# Editing a nanobody against a DUF4286 family protein

A methionine on a helix, offering a flexible, nonpolar side chain, was the landmark of the site studied here on a DUF4286 family protein from an unclassified Novosphingobium. Nothing was measured in a lab: every structure was predicted, and every edit was judged by a computed assessment of the interface.

Target sequence: MGKFLMVVTSSAREGRDADFNAWYDGTHLNEICALPGVTAGRRFDAIPVTPHPQPAPYLAIYEIEAEDPASVLAEMMRRSEAGEMSMSDAVDAENAKIWMYRQH

Starting nanobody: QLQLVESGGGLVQAGGSLRLSCTASGFSFYMGWFRQGPGKEREFVASIFLPGIFLYYADSVKGRFTISRDNAKNTLYLQMNSLKSEDTAVYYCAASKSATELTLDTVDYWGKGTRVTVSS

In silico complex, binder last:
């Protein structure tokens, strides 16, 4: 068992932030937190208080406890392809990024 | 070993469209397309991590090409619209075992390629 963070930055399509946030807060966050190994999830907004621009306006951080964190990504993909996770057309699919970090 | 087989290449007039397919023998998280034009180095075209999200395109093809995947069929697609003569190349399907970004240095599996020729 190891401890990890899954870090996602994302943006909404032009003019779609309300729809994006409603979907993310109302459905998507809970669906990601229901994946085996995900123990917590929280969303954050970018704020302009440091000199480097954030890659996107929205950040989600998920805490993971797993033997292999790639298994969380595999199950997320399986559920998405099976229609067991919602998707929103308000997401800017070309400006989303995802990272995995191991606890030091 | 993951096997990648491209199809859908051919001759098309400028302004036309083609759809490339790549059938994979198994699952890979990160898949994409590269191309190599006559006398040029192989270059990145597009990549996809999850169906419908985490899509990336080279600037030269953004807005004209669309990458997608259907993991139930282990198939990667590249829809190429508004084709230009500079899009003439052999197009290669690519996959990585575990990479955050698909580059020439991170690709672990290559297909044999499918030729696209765009005529004026």
């Amino acid at each position: 068992m190891g401890k990890f963070l899954m870090v996602v930055t994302s943006s909404a399509r032009e003019g779609r932030d309300a729809d994006f946030n409603a979907w993310y807060d109302g459905t998507h966050l809970n669906e990601i937190c229901a994946l085996p190994g995900v123990t917590a999830g929280r969303r954050f907004d970018a704020i302009p208080v440091t000199p480097h621009p954030q890659p996107a306006p929205y950040l989600a951080i998920y805490e993971i406890e797993a033997e292999d964190p790639a298994s969380v990504l595999a199950e997320m993909m399986r559920r998405s392809e099976a229609g067991e996770m919602s998707m929103s057309d308000a997401v800017d699919a070309e400006n989303a990024k995802i990272w995995m970090y191991r606890q030091h | 070993q993951l096997q990648l087989v491209e199809s859908g290449g051919g001759l098309v007039q400028a302004g036309g469209s083609l759809r490339l397919s790549c059938t994979a023998s198994g699952f890979s998280f990160y898949m994409g397309w590269f191309r190599q034009g006559p006398g040029k180095e192989r270059e990145f075209v597009a990549s996809i991590f999850l169906p419908g999200i985490f899509l990336y395109y080279a600037d030269s093809v953004k807005g004209r090409f669309t990458i997608s995947r259907d993991n139930a069929k282990n198939t990667l697609y590249l829809q190429m619209n508004s084709l230009k003569s500079e899009d003439t190349a052999v197009y290669y399907c690519a996959a990585s075992k575990s990479a955050t970004e698909l580059t020439l240095d991170t690709v672990d599996y290559w297909g044999k390629g499918t030729r696209v020729t765009v005529s004026s």

Numbering ran sequentially along each chain, without an antibody scheme. The landmark was target M77, which binder F27 and L50 touched at the start. Binder F54 lay against target strand residues V8, K97 and I98, while binder F54 and L55 made backbone hydrogen bonds to target loop residue A93. In each round, a script edited the best design so far.

Round 1. The first edits were L50Y+P51R+S98R. Binder L50 had rested on target M77, P51 had only grazed it, and S98 had lacked a consistent partner. The variant scored far below the start and was dropped. It could not be placed reliably on the target, so no contacts explained the loss.

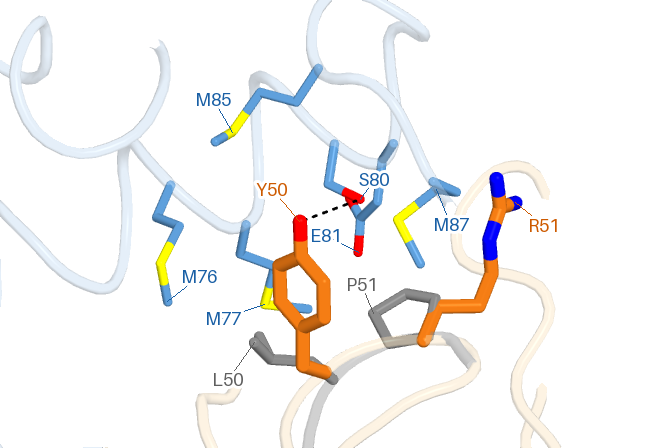
L50Y and P51R are shown near target M76, M77, S80 and E81, with old side chains in gray, new ones in orange and target residues in blue. The close-ups each come from a single predicted structure, whose polar contacts are dashed; only those that persist from model to model count as bonds in the text.

Round 2. Next came P51R+L55V+Y56R. Binder P51 had skimmed target M77, L55 had touched and hydrogen-bonded to target A93, and Y56 had hydrogen-bonded to the backbone of target A96. Predicted binding was much weaker, and the starting design stayed. No dependable complex emerged, and the effects of the edits could not be separated.

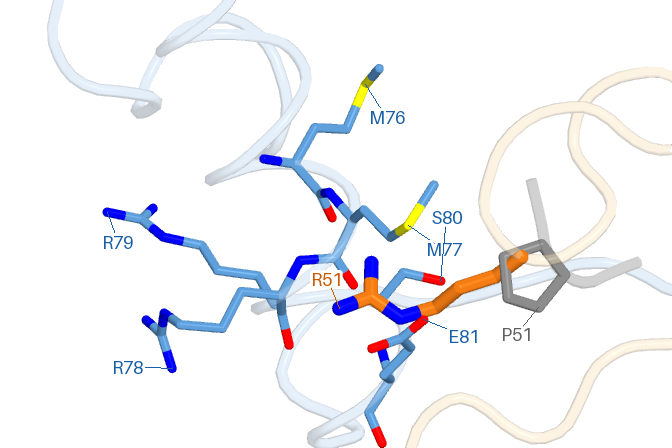
P51R is shown near target M77, S80 and E81, with the variant overlaid on the earlier design's pose.

Round 3. In S28G+P51R+I53M, binder S28 had been free of lasting contacts, P51 had brushed target M77, and I53 had leaned on target V91 and A96. This combination came out ahead in the prediction and became the best design so far. The G28 backbone hydrogen-bonded to target E81, R51 bonded to the backbone of target S80 and touched target M87, and M53 settled against target W23, H28 and M87. Binder R69 gained a salt bridge to target E81 and binder L50 reached target M76, although binder F27 and F29 lost helix contacts. The longer side chains plausibly reached new partners, but no single edit could be credited.

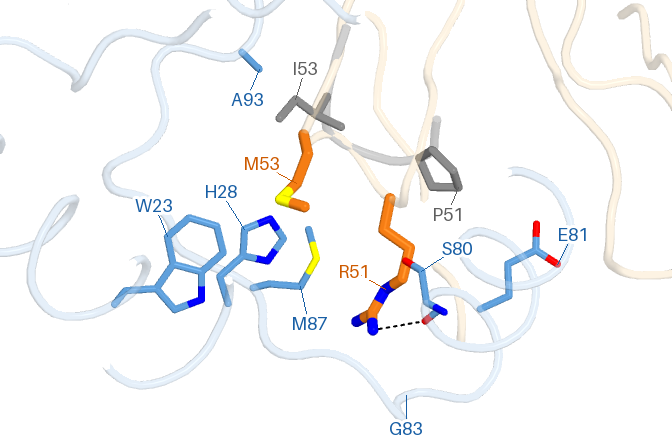
I53M and P51R are shown with target W23, H28, S80, E81 and M87.

Round 4. The lone edit Y30T replaced a binder tyrosine that had made only glancing contact with target M77. It scored above the round 3 design and was carried forward. T30 touched that methionine just as lightly, so the contacts did not explain the gain. A smaller side chain may have suited the binder loop's shape.

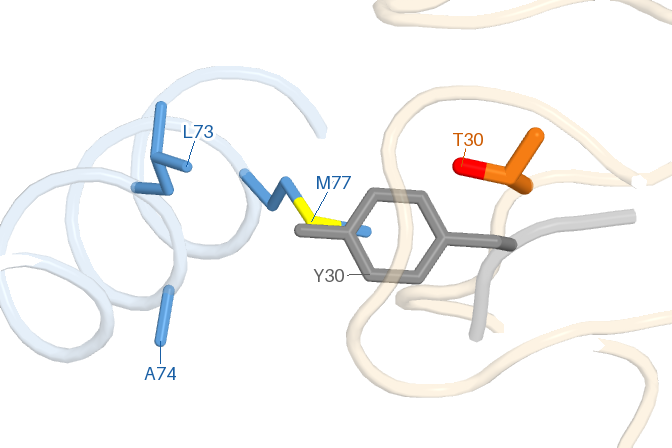
Y30T is shown beside target L73, A74 and M77.

Round 5. The edits were G28W+F54L+K97V. Binder G28 had lain loosely by target M77 and E81, binder K97 had brushed target M77, and F54 had covered target V8, A96, K97 and I98. The variant fell far behind in the prediction and was discarded. L54 no longer reached target V8, and binder F49 lost target M76 and M77. Binder R51 gave up its bond to target S80 while gaining a salt bridge to target E81. Leucine may have underfilled the ring's space, though the bulky W28 could also have shifted the interface.

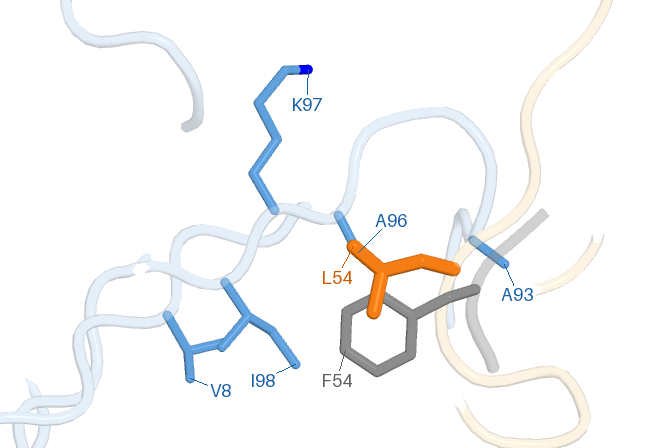
F54L is shown against target V8, A96, K97 and I98.

Round 6. L50Y was tried alone, at a binder leucine that had nestled against target M76 and M77. Predicted binding was weaker, so the round 4 design remained. Y50 kept those partners and added target H28, S80 and M87. Wider contact was therefore not enough, perhaps because fitting a rigid ring and its hydroxyl carried a cost in this setting.

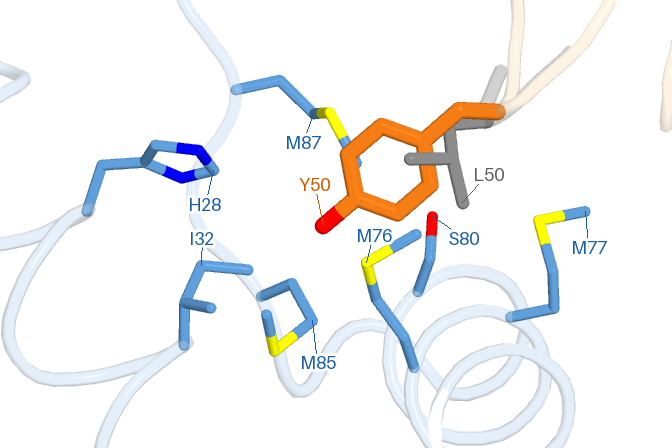
L50Y is shown among target H28, M76, M77, S80 and M87.

Round 7. L50G removed the same side chain from its place against target M76 and M77. The result scored far below the best design so far and was not kept. G50 only skimmed target M77 and M87, and neighbouring binder F49 lost target M76. The methionines probably needed a nonpolar partner here, and glycine may also have loosened the loop.

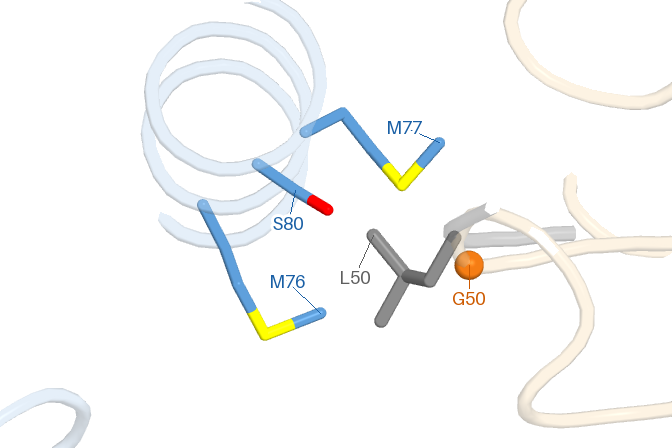
L50G is shown next to target M76, M77 and S80.

Round 8. This round combined L50G+M53F+L55A+L102F. Binder L50 had touched target M76 and M77, M53 had met target W23, H28 and M87, and L55 had lain along target A93 and E94; L102 had no regular partner. Predicted binding was far weaker, and the edits were dropped. F53 spread onto further target residues, including V8 and Y24, and the G50 backbone bonded to target S80 and E81. However, A55 lost target E94 and binder R51 lost its bond to target S80. L50G had been costly alone and may have accounted for much of the decline.

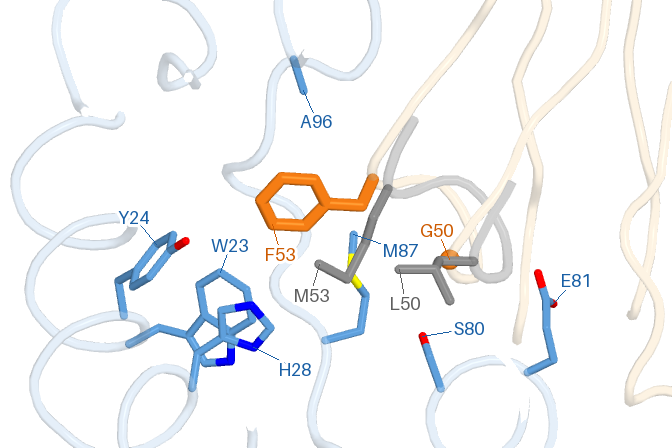
M53F and L50G are shown with target W23, Y24, H28, S80, E81 and M87.

Round 9. M53V+F54Q+L55R+Y56W rewrote a continuous stretch of the binder. M53 had faced target W23, H28 and M87, F54 the target strands, and L55 target A93 and E94, while Y56 had lightly touched target A96, K97 and I98. The variant came out far behind in the prediction and was set aside. Its position on the target was uncertain. Putting polar and charged groups in place of nonpolar ones was a possible cause.

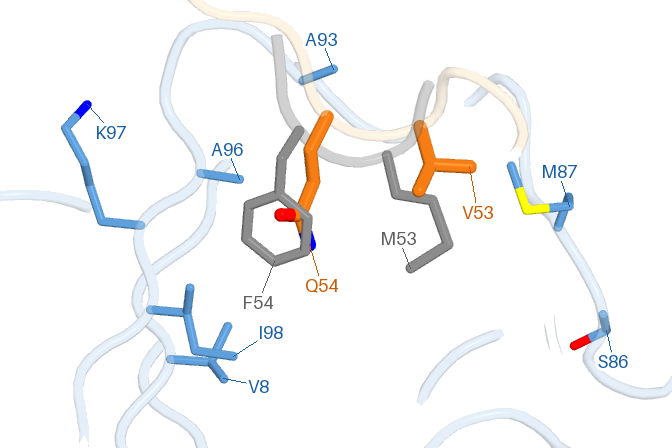
M53V and F54Q are superimposed on the earlier design's pose near target V8, M87, A96 and I98.

Round 10. R51W replaced the binder arginine that had hydrogen-bonded to the backbone of target S80 and lain against target E81 and M87. It scored below the best design so far, and arginine stayed. W51 touched target M76, M77, S80 and M85 without that hydrogen bond, while binder F49 and L50 both lost target M76. The large ring seemed to compete with its neighbours for the same surface.

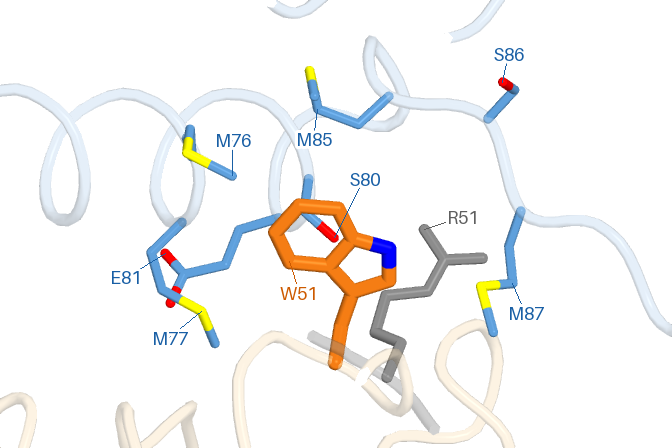
R51W is shown among target M76, M77, S80, E81 and M85.

Round 11. The next set was R51H+G52M+M53V+F54D. Binder R51 had bonded to target S80, G52 had grazed target A93, M53 had sat by target W23, and F54 had covered target V8 and I98. Predicted binding was much weaker, and nothing was retained. The prediction offered no trustworthy arrangement to inspect. Aspartate would be costly to bury against nonpolar strand residues, but that was only one candidate explanation.

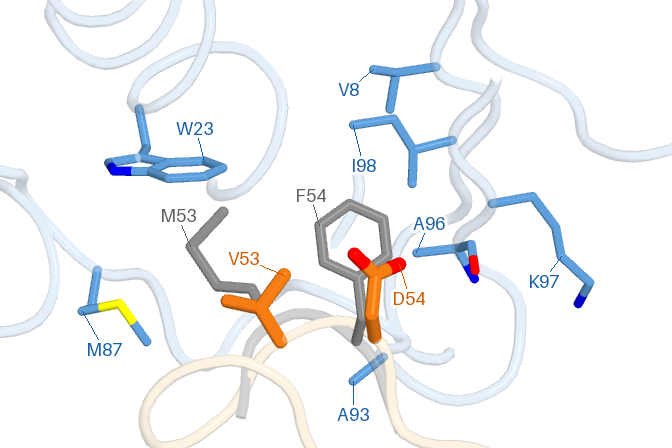
F54D and M53V are laid onto the earlier design's pose beside target V8, W23, M87 and I98.

Round 12. In F27P+M53H+F54Y+L55N, binder F27 had rested on target E81, M53 on target W23, H28 and M87, F54 on the target strands, and L55 on target A93 and E94. The variant scored far below the round 4 design and was discarded. Y54 kept the ring's partners and N55 kept the backbone bond, but H53 lost target H28, N55 lost target E94, and P27 hardly reached target E81. Thinner packing and added polarity may have acted together.

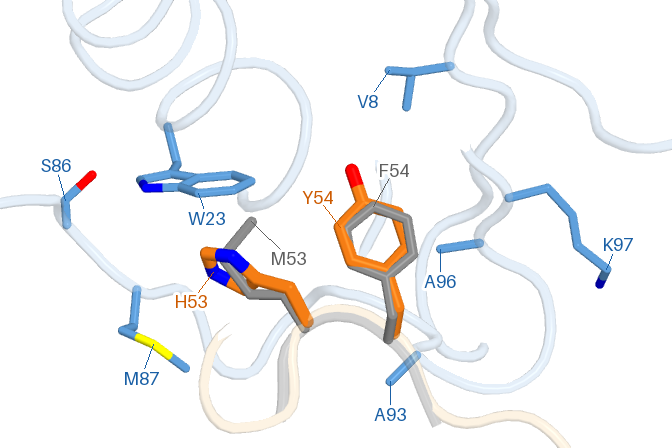
M53H and F54Y are shown with target V8, W23, M87, A96 and K97.

Round 13. R51M+F54W+L55I+Y56D changed the binder residues bonded to target S80 (R51) and A93 (L55), along with those lying firmly (F54) and lightly (Y56) on the target strands. It finished far behind in the prediction and was dropped. With no credible placement, the cause stayed open, although methionine could not donate arginine's hydrogen bond and tryptophan may have been too large.

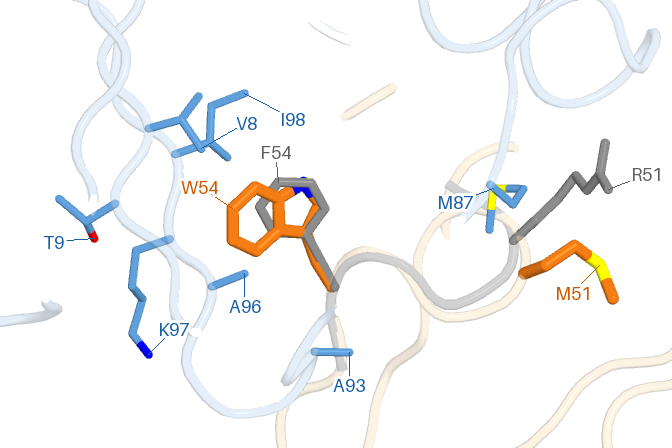
F54W and R51M are overlaid on the earlier design's pose near target V8, M87, A96 and I98.

Round 14. The edits were L50G+R51K+K97D. Binder L50 had pressed on target M76 and M77, R51 had engaged target S80, E81 and M87, and binder K97 had just reached target M77. Predicted binding was far weaker, leaving the round 4 design in place. K51 preserved the bond to target S80 but lost target E81, G50 made only faint contacts, and D97 made none that lasted. As in round 7, the missing side chain at binder position 50 was a likely contributor.

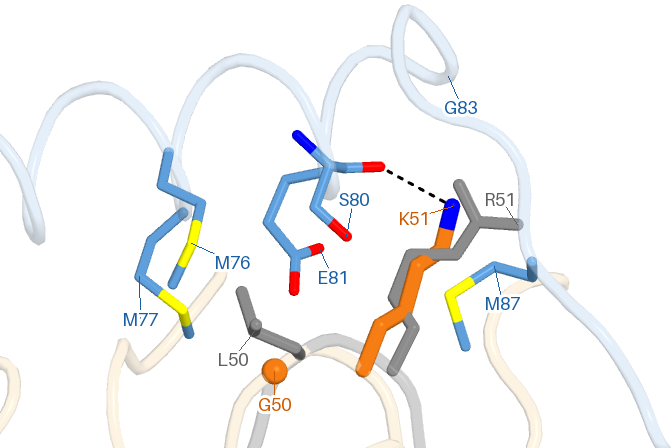
R51K and L50G are shown beside target M76, M77, S80, E81 and M87.

Round 15. This round combined L50Y+S96I+K97D+S98R. Binder L50 had touched target M76 and M77, binder S96 and K97 had brushed target M77, and S98 had lacked a stable partner. The variant scored above the round 4 design and became the best design so far. Y50 lay against target M76, M77, S80 and M87, while the other edited residues made no lasting contact. Binder A99 gained target A70, and binder F27 lost target E81. Since L50Y alone had come out behind, the edits at binder positions 96 to 98 probably helped indirectly, perhaps by reshaping their loop.

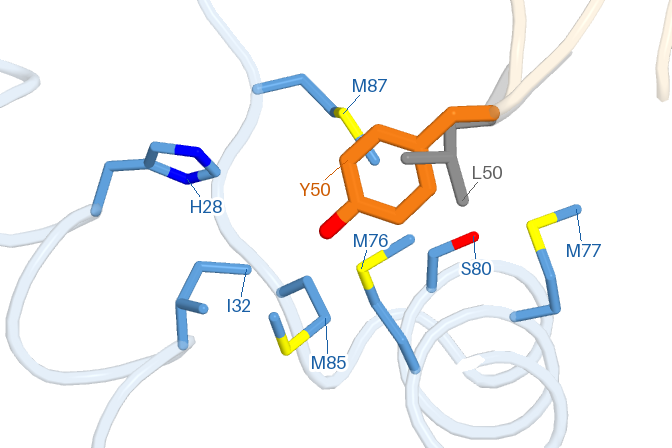
L50Y is shown with target H28, I32, M76, M77, S80 and M87.

Round 16. F54N exchanged the binder ring lying on target V8, A96, K97 and I98 for a small polar amide. It came out far behind in the prediction, so phenylalanine stayed. No reliable complex was obtained. Because this edit stood alone, it suggested that the ring's nonpolar packing anchored the binder.

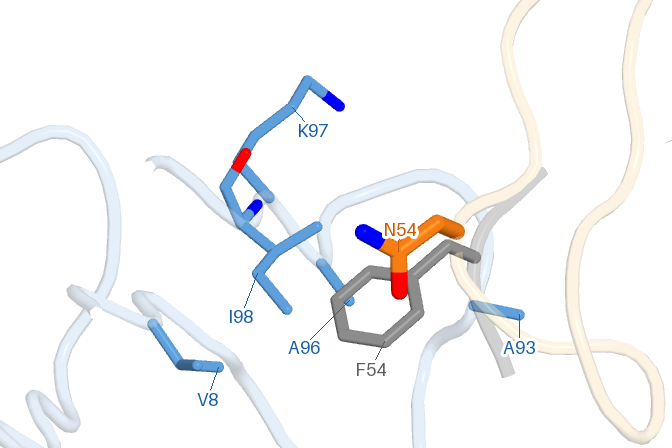
F54N is placed on the earlier design's pose by target V8, A96, K97 and I98.

Round 17. In F29V+Y50L+R51Q+F54Y, binder F29 had touched target L73 and M77, Y50 had spanned target M76, M77, S80 and M87, R51 had engaged target S80, E81 and M87, and F54 had covered the target strands. Predicted binding was weaker, and the edits were not kept. V29 lost target L73, and neither L50 nor Q51 reached target M87, although Q51 retained the bond to target S80 and Y54 held the same partners. Reduced nonpolar coverage was a plausible reason, but no edit was isolated.

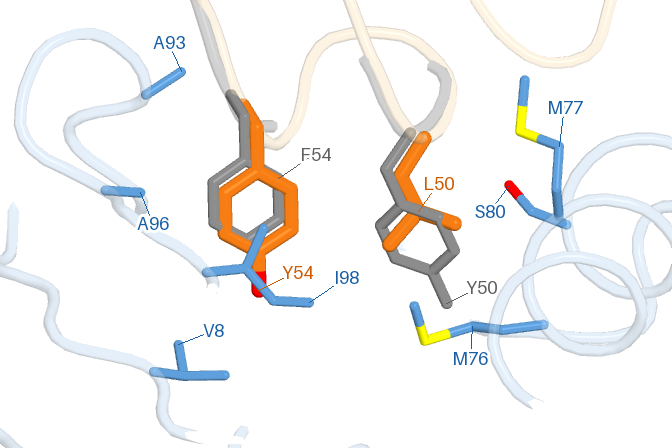
Y50L and F54Y are shown with target V8, M76, M77, S80 and I98.

The best design overall came from round 15 and carried S28G+Y30T+L50Y+P51R+I53M+S96I+K97D+S98R. It scored far above the start, and its interface was predicted with confidence.

Final nanobody: QLQLVESGGGLVQAGGSLRLSCTASGFGFTMGWFRQGPGKEREFVASIFYRGMFLYYADSVKGRFTISRDNAKNTLYLQMNSLKSEDTAVYYCAAIDRATELTLDTVDYWGKGTRVTVSS

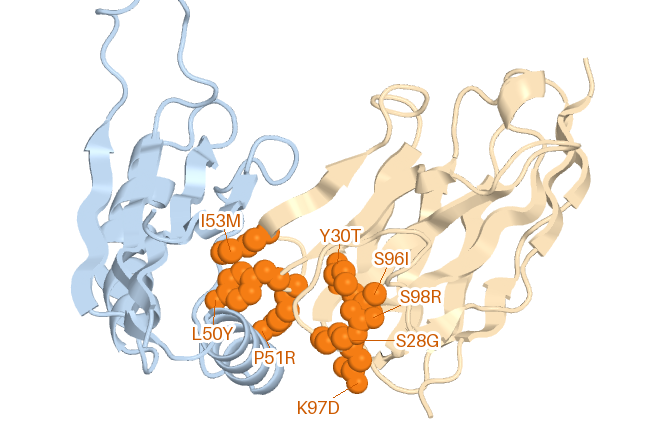
The whole final complex is shown with the target in pale blue, the binder in pale orange and the side chains that differ from the start as orange spheres.

For this target, the predictions favored a binder that covered both the strands and the methionine-rich helix with nonpolar side chains. The clearest preferences were phenylalanine at binder position 54, over target V8 and I98, and a substantial side chain at position 50, against target M76 and M77. Leucine served there, while tyrosine came out ahead only alongside the edits at positions 96 to 98. Binder F29 and F49 extended the helix coverage.

Around that core, the predictions favored arginine at binder position 51, able both to hydrogen-bond to the backbone of target S80 and to lie against target M87, and threonine over tyrosine at position 30. The best design also had a flexible methionine at position 53 beside target W23, a backbone bond from binder L55 to target A93, and a salt bridge from binder R69 to target E81, though none of these was tested alone. The predictions argued most directly against glycine at binder position 50, tryptophan at 51 and a small polar residue at 54, and they did not reward extra contacts for their own sake.